# Designing a minibinder against an Oceanibaculum DUF1850 protein

Our target is a DUF1850 domain-containing protein from Oceanibaculum, or possibly one domain of it: MPRIGIQGHPDGTKLAEMTAGPDGGFALRYIHSVALTPVVSRYRLEDGHIVQTAEEFDQHGFGLPYGADRPGERLELRDGRFVLHMHRAMGPLYVRVSAPYGNRLDGAESLDLTQWGARRLELVPLPCG

Our starting design is a 93-residue minibinder: GSYPKPPLGKYDPVGQYDGVPYSVPRERRFLEFLKEKAKTDNKKDLKTIIKNLQFFIDYMKEYLKENPNDKDSKELIKEYKKEKKKVEKKLAQ

Here is the predicted structure of the unmutated complex.
Amino acid sequence: MPRIGIQGHPDGTKLAEMTAGPDGGFALRYIHSVALTPVVSRYRLEDGHIVQTAEEFDQHGFGLPYGADRPGERLELRDGRFVLHMHRAMGPLYVRVSAPYGNRLDGAESLDLTQWGARRLELVPLPCG
Amino acid sequence: GSYPKPPLGKYDPVGQYDGVPYSVPRERRFLEFLKEKAKTDNKKDLKTIIKNLQFFIDYMKEYLKENPNDKDSKELIKEYKKEKKKVEKKLAQ
């Protein structure tokens, strides 16, 4: 099973690892700092890099990817929430975490990203063990 | 393009802004998506549509203060307002 490394940014301190879900998927869950509404960003580990596969939200704007701007992307509205389906290769995946916004990383298990205080983190692909 | 940024310059937990600048064609496509989805009887979806129509209207009021001669954006905000009124009427039924 592929894994996700969680490390401090920019210092690179290794903080944790988490096993991805069955298909290499994982999700970042948080309350958006400006919209104050829940966001779920879904990713998959593919060939040693991170691909974003979905963004789930109920209010567009504030930098969220809400437009189906690339071929094959699809926006839907379901039960009061938008889902943008995508396949976007990520560069470095940085996360700003803060206790009020409840940043969590969900894969094979769920990990509280705020446990190391308010800071920047980088999420990195790790090979299978 | 010199379209304004969203009204925030604050913390984004993912740490990346999506990088897509404001454009009238993009926001018109979003309006057409919302108009299609407003055909539903699902009240939760209608409430979400209204909220997002209102967000654009509020955003564009600030944009137009700094860009008073942008005729395309002035027309688009009118279209957003018209749709919001229509969806509110439907929700009240």
């Amino acid at each position: 099973m592929p894994r996700i490394g969680i490390q401090g940014h920019p210092d690179g301190t290794k903080l944790a690892e988490m096993t991805a879900g069955p298909d290499g998927g994982f999700a970042l869950r948080y309350i958006h700092s400006v919209a104050l509404t829940p966001v779920v960003s879904r990713y998959r580990l593919e060939d040693g890099h991170i691909v974003q596969t979905a963004e789930e939200f109920d209010q567009h704007g504030f930098g969220l990817p809400y437009g189906a701007d690339r071929p094959g992307e699809r926006l839907e509205l379901r039960d009061g929430r938008f889902v943008l389906h995508m396949h976007r290769a990520m560069g470095p995946l940085y996360v700003r975490v803060s206790a009020p916004y409840g940043n969590r990383l969900d894969g094979a298990e769920s990990l509280d990203l705020t446990q190391w205080g308010a800071r920047r983190l980088e999420l990195v692909p790790l090979p299978c063990g | 393009g010199s379209y304004p940024k969203p009204p925030l310059g604050k913390y984004d937990p993912v740490g990346q802004y999506d990088g897509v600048p404001y454009s009238v064609p993009r926001e018109r496509r979003f309006l057409e998506f919302l108009k299609e989805k407003a055909k539903t009887d699902n009240k939760k979806d209608l409430k979400t549509i209204i909220k997002n129509l209102q967000f654009f209207i509020d955003y564009m009021k600030e944009y137009l203060k700094e860009n008073p001669n942008d005729k395309d954006s002035k027309e688009l905000i009118k279209e957003y307002k018209k749709e919001k009124k229509k969806v509110e009427k439907k929700l009240a039924q």

The site has two neighboring parts. The binder's long N-terminal loop runs past target Tyr30, Arg96 and the loop around Gly63. Its first two helices cover target His60, Leu75, Leu77 and Phe82, with salt bridges to target Asp58 and Asp69 at the margins.

Every structure and binding effect here is inferred by computation, and none has been observed experimentally. We compare each design with the current lead, beginning with the starting sequence.

## The binder's loop and helices

Pro13Leu/Lys44Tyr is expected to reduce affinity. Binder Pro13 rests on target Tyr30 and forms a backbone hydrogen bond with target Arg96. Leucine keeps the Tyr30 contact and reaches target Val95, but that bond disappears and the pose shifts. Binder Tyr44 only grazes target Asp79 and Gly80, where lysine packed. Either substitution could be responsible.

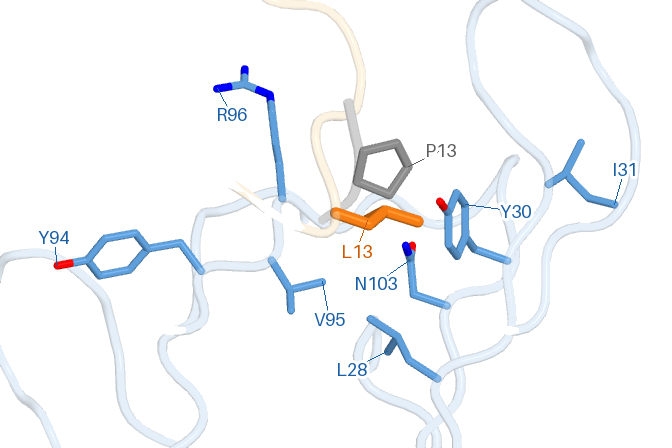
Pro13Leu near target Tyr30, Val95 and Arg96, with the old side chain gray, the new one orange and target residues blue. Each close-up shows one of several predicted models, with close polar atoms joined by dashes; the discussion ignores those that don't recur across predictions.

Phe30Ile is predicted to destabilize the complex. The binder's phenylalanine spans target His60, Tyr66, Leu75 and Phe82, whereas isoleucine touches only Tyr66. Both are hydrophobic, so this patch probably needs the reach and flat face of a ring.

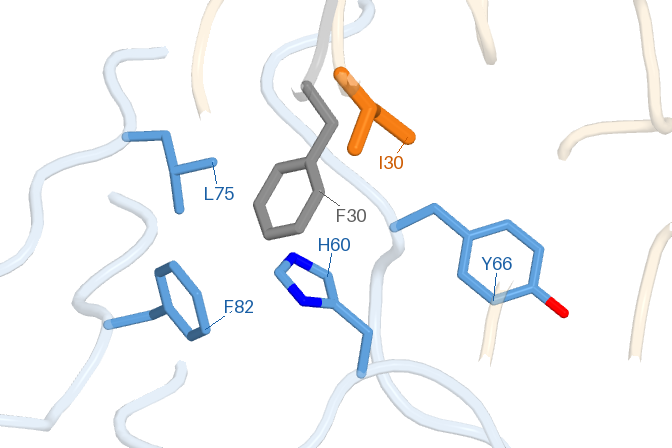
Phe30Ile among target His60, Tyr66, Leu75 and Phe82.

With Pro6Met/Lys51Arg, we expect a large reduction in affinity, and no reliable binding arrangement emerges. Binder Pro6 had no stable target contact, while binder Lys51 paired with target Asp58. Arginine preserves the charge, so the old contacts offer no clear explanation.

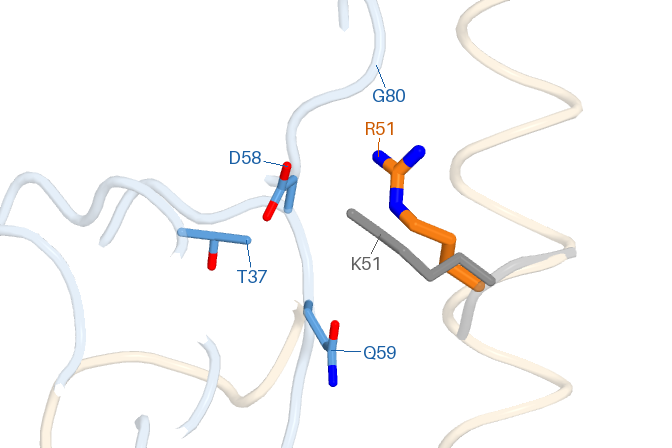
Lys51Arg near target Asp58 and Gln59, with the variant overlaid on the earlier pose.

Asp18Thr/Arg29Tyr is expected to reduce affinity. Binder Asp18 lay along target Leu64 and Pro65, with a backbone hydrogen bond to target Gly63, and binder Arg29 formed a salt bridge with target Asp69. Neither replacement holds a lasting contact, and the binder shifts.

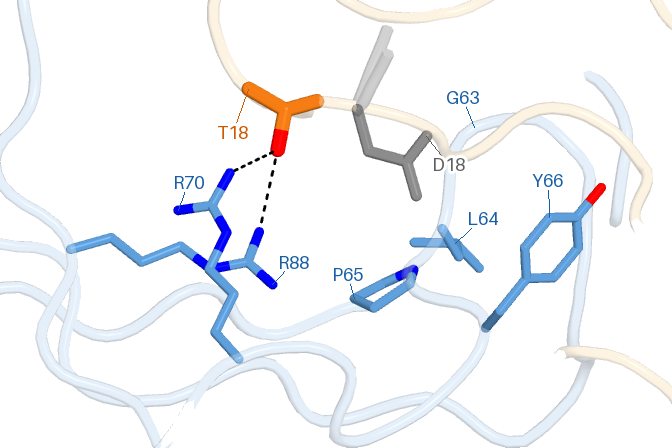
Asp18Thr beside target Gly63, Leu64 and Pro65.

Lys10Gln/Glu27Val is predicted to stabilize the complex and becomes the current lead. Binder Gln10 settles against target Tyr101, where lysine had no consistent contact, while binder Val27 gives up glutamate's hydrogen bond to target Tyr66. The pose changes, bringing binder Tyr22 against target His60. The benefit may come from this reseating, though we cannot separate the substitutions.

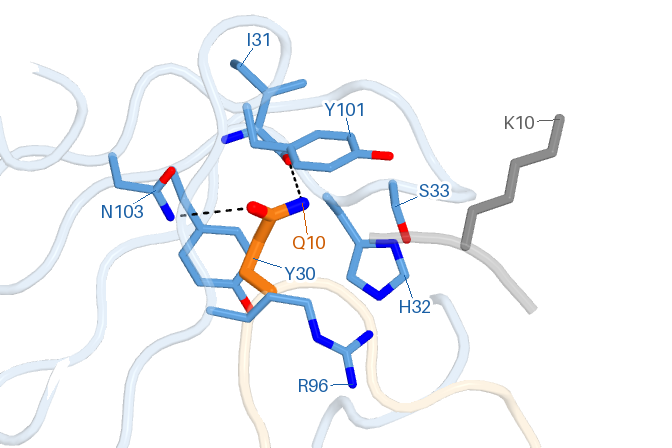
Lys10Gln near target Ser33 and Tyr101, with the old binder overlaid on the new pose.

For Phe55Tyr, the expectation is enhanced affinity, and we carry it forward too. This ring on the binder's second helix trades contact with target His60 and Gly61 for contact with Gln59 and His60. A hydroxyl may suit these polar neighbors, although it makes no identified hydrogen bond. Elsewhere, binder Val14 gains contact with target Leu93.

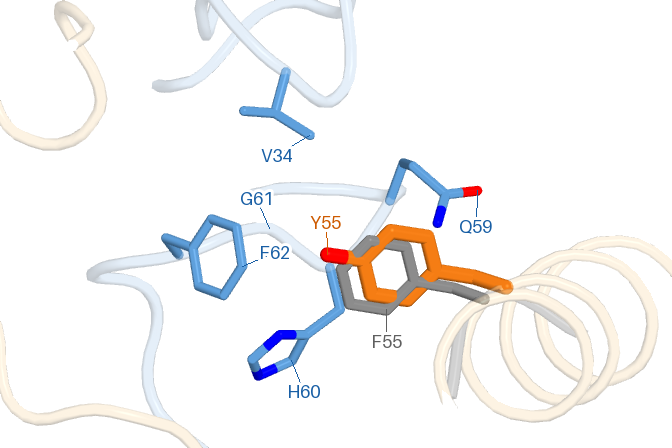
Phe55Tyr beside target Gln59, His60 and Gly61.

## Around target Tyr30 and Asp69

Asp12His/Arg29Lys leaves predicted affinity about unchanged. Unlike aspartate, binder His12 hydrogen-bonds to target Tyr30 and Glu55. Binder Lys29 preserves the salt bridge to target Asp69 and adds a hydrogen bond to the backbone of target Ala68. The current lead stays.

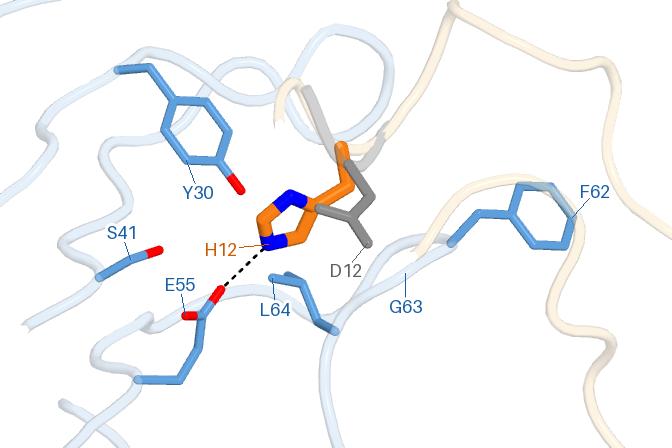
Asp12His near target Tyr30, Glu55 and Gly63.

Asp12His alone is also predicted to leave the complex about as stable. The histidine makes the same hydrogen bonds, while binder Tyr11 loses contact with target His32. Such losses, or the cost of stripping water from polar groups, may offset the gains.

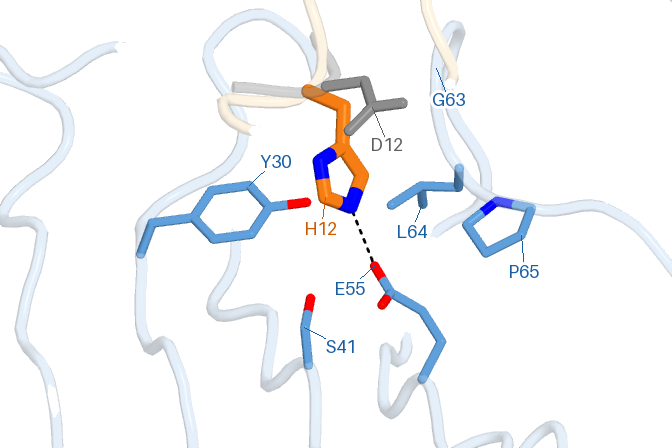
Asp12His near target Tyr30, Glu55, Gly63 and Leu64.

## The target's Leu77–Phe82 turn and the binder's loop

Thr48Tyr is predicted to destabilize the complex severely, leaving no trustworthy pose. Binder Thr48 fits against target Leu77, Gly80 and Phe82 and hydrogen-bonds to the Gly80 backbone. Tyrosine also has a hydroxyl, but its ring probably cannot fit so close to the turn.

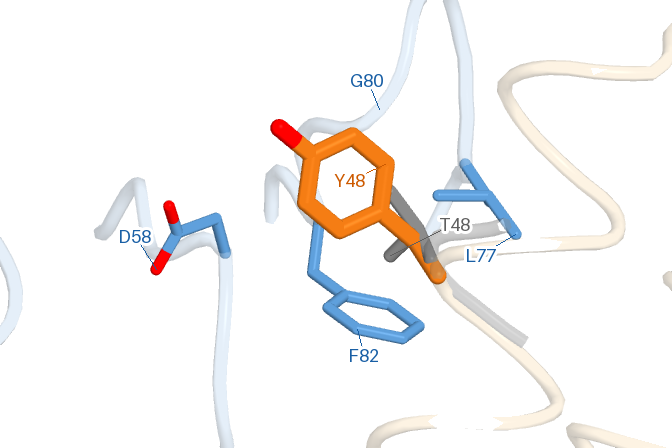
Thr48Tyr beside target Leu77, Gly80 and Phe82.

We expect Tyr11Phe/Lys44Met to reduce affinity. Binder Tyr11 lies against target His32, Val34 and Phe62, but phenylalanine keeps no persistent contact. Binder Met44 still touches target Asp79, though it loses Gly80 and lacks lysine's complementary charge. Either change could matter.

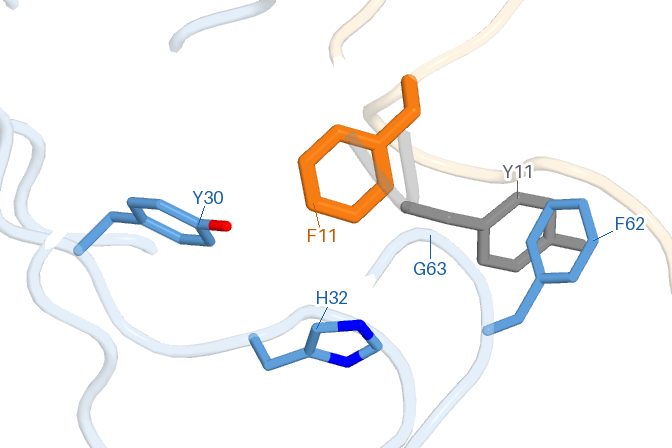
Tyr11Phe near target His32 and Phe62, with the old binder overlaid on the new pose.

Val14Ser/Asp45Tyr is expected to reduce affinity sharply. Binder Ser14 scarcely reaches target Leu93, where valine packed. Binder Tyr45 spreads across target Leu77 through Gly80 and keeps the hydrogen bond to the Asp79 backbone, but loses the one to Gly80. Lost hydrophobic packing and a disturbed turn are both plausible causes.

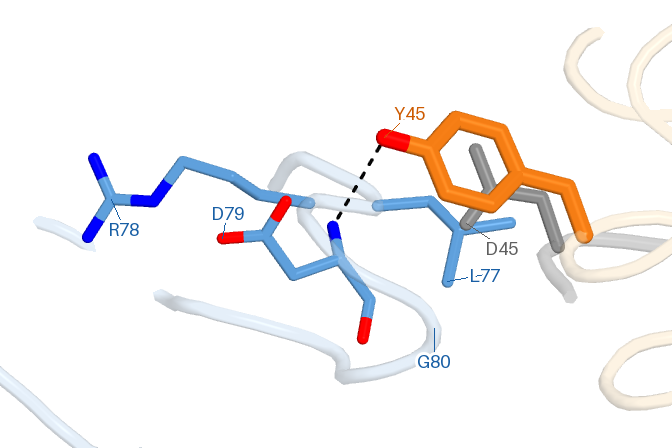
Asp45Tyr along target Leu77, Arg78, Asp79 and Gly80.

## Around target Asp58 and Leu93

Lys51Asp makes no appreciable difference to predicted affinity, and we keep lysine. The charge reversal removes the salt bridge to target Asp58 and leaves only a glancing contact with target Gln59, to which binder Asn52 gains a hydrogen bond. The salt bridge therefore seems dispensable here.

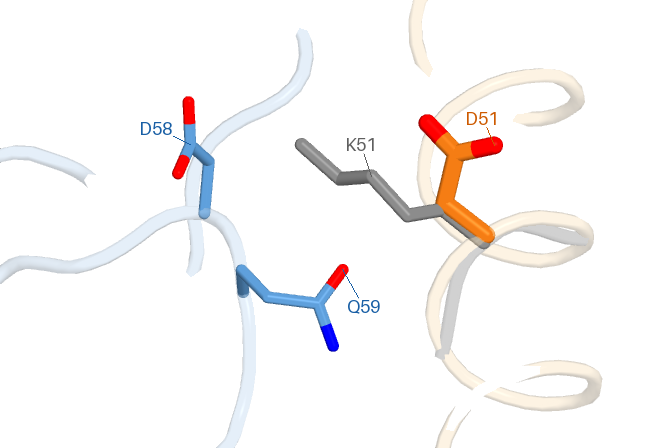
Lys51Asp beside target Asp58 and Gln59.

Val14Thr/Arg29Lys is expected to enhance affinity and becomes the current lead. Threonine, branched like valine, maintains the binder's packing on target Leu93. Binder Lys29 loses the salt bridge to target Asp69 and only brushes Ala68. Meanwhile, binder Pro13 gains contact with target Tyr101, and binder Tyr17 hydrogen-bonds to target Gln52. The loop may sit better, but neither substitution is tested alone.

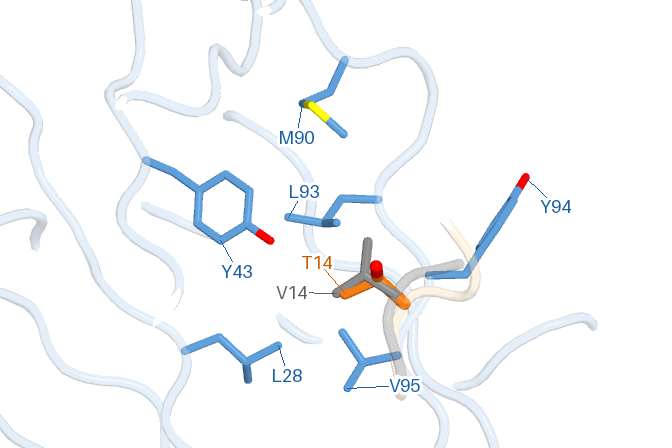
Val14Thr near target Met90, Leu93 and Val95.

Destabilization of the complex is the prediction for Lys44Arg/Asn52Gln, although binder Arg44 adds a salt bridge to target Asp79. Binder Asn52 hydrogen-bonds to the backbone of target Asp58 and His60, and the longer glutamine retains only the His60 bond. Binder Lys51 also loses Asp58. Asparagine's length may be the better match.

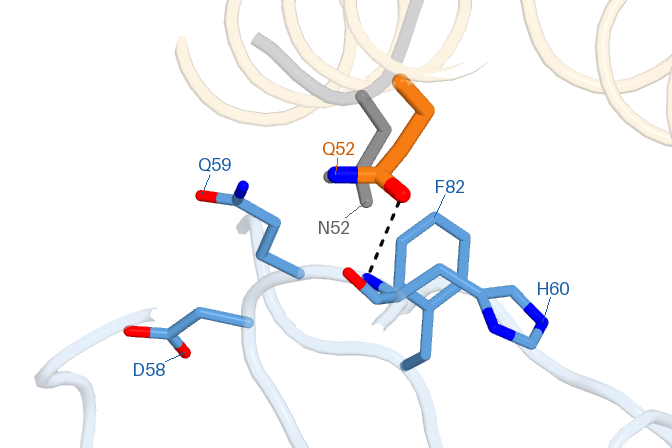
Asn52Gln among target Asp58, Gln59, His60 and Phe82.

## The helix faces and the aromatic patches

Arg26Ile/Thr48Trp is predicted to destabilize the complex greatly, with no dependable pose. The pair removes binder Arg26, which packs on target Tyr66 and pairs with Asp69, and puts a large ring where threonine met target Gly80. Crowding would agree with the Thr48Tyr result, though losing arginine may contribute.

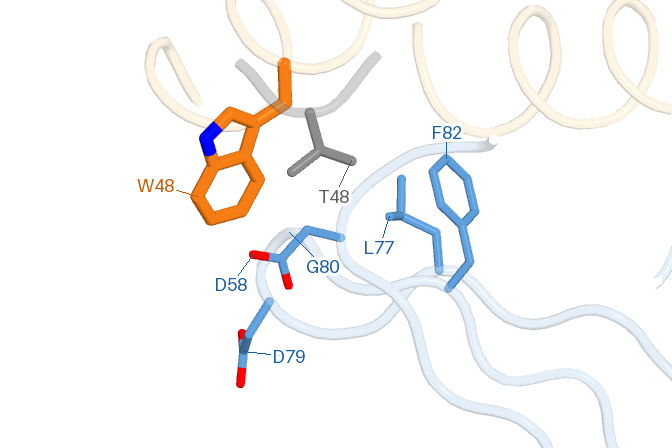
Thr48Trp near target Leu77, Gly80 and Phe82.

From Phe33Tyr we expect a steep reduction in affinity. The binder's ring stays on target Leu75 and Phe82, loses Glu76, and gains hydrogen bonds to the backbone of Leu75 and Leu77. Farther away, binder Gln10 and Pro13 lose their hold on target Tyr101. Accommodating the hydroxyl may disturb the fit more than its bonds repay.

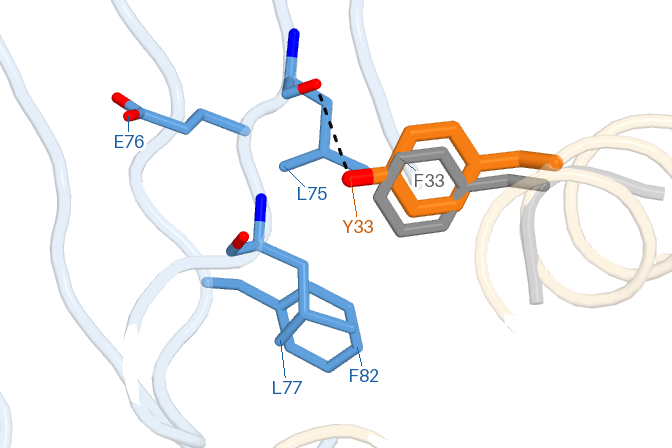
Phe33Tyr against target Leu75, Glu76, Leu77 and Phe82.

Pro13Tyr/Lys51His is predicted to destabilize the complex markedly. Binder Tyr13 loses proline's packing on target Tyr30 and Tyr101 and its backbone bond to Arg96, and the pose shifts. Binder His51 leaves target Asp58. Since Lys51Asp tolerated that loss earlier, the proline replacement is the likelier cause, though it is not isolated.

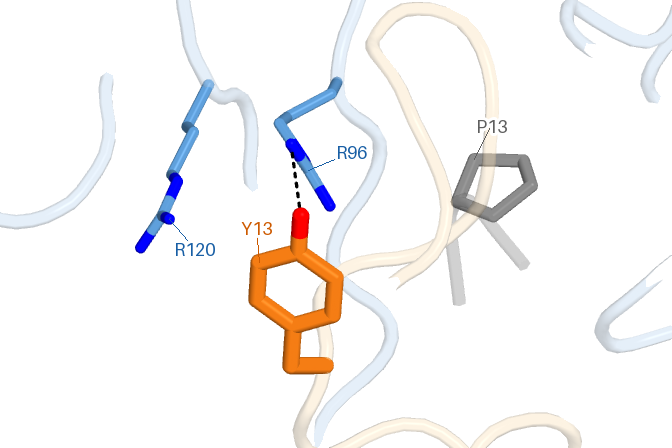
Pro13Tyr near target Arg96 and Arg120, with the old binder overlaid on the new pose.

Tyr22Val is expected to reduce affinity. Binder Tyr22 packs on target Phe62 and Tyr66 and forms hydrogen bonds with both. Valine retains only the packing on Tyr66, presumably because it is too short to span the gap and has no hydroxyl.

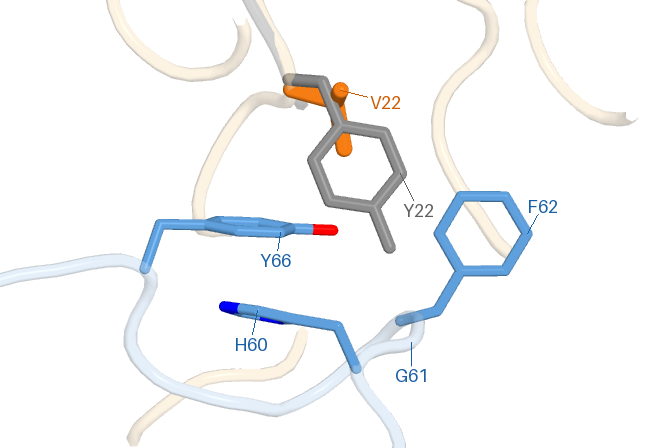
Tyr22Val near target Phe62 and Tyr66.

## The whole interface

The best design overall carries Lys10Gln/Val14Thr/Glu27Val/Arg29Lys/Phe55Tyr. It is expected to enhance affinity greatly over the start, and its interface is predicted with confidence.

Its sequence is: GSYPKPPLGQYDPTGQYDGVPYSVPRVRKFLEFLKEKAKTDNKKDLKTIIKNLQYFIDYMKEYLKENPNDKDSKELIKEYKKEKKKVEKKLAQ

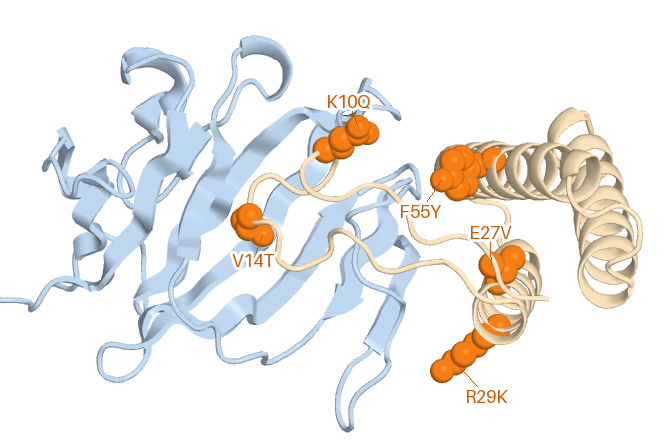
The final complex, with the target pale blue, the binder pale orange and side chains that differ from the start as orange spheres.

So what does this target want? On the binder's first helix, the predictions favor phenylalanines at 30 and 33, covering target Leu75 and Phe82. On the second, they favor compact polar residues that reach the target's backbone, with Thr48 the clearest case and Asp45 and Asn52 supported only by paired substitutions. Binder position 55 prefers tyrosine to phenylalanine beside target His60.

In the binder's loop, the predictions favor Tyr22 across target Phe62 and Tyr66. Paired substitutions also point to Gln10 by target Tyr101, Tyr11 on target Val34 and Phe62, Pro13 by target Tyr30 and Arg96, and a small branched side chain at 14 against target Leu93.

The predictions argue against bulky rings at binder position 48, a hydroxyl at 33, and shrinking the aromatics at 22 or 30. Salt bridges from binder positions 29 and 51 appear optional, and extra hydrogen bonds seem worth having only when the surrounding fit survives.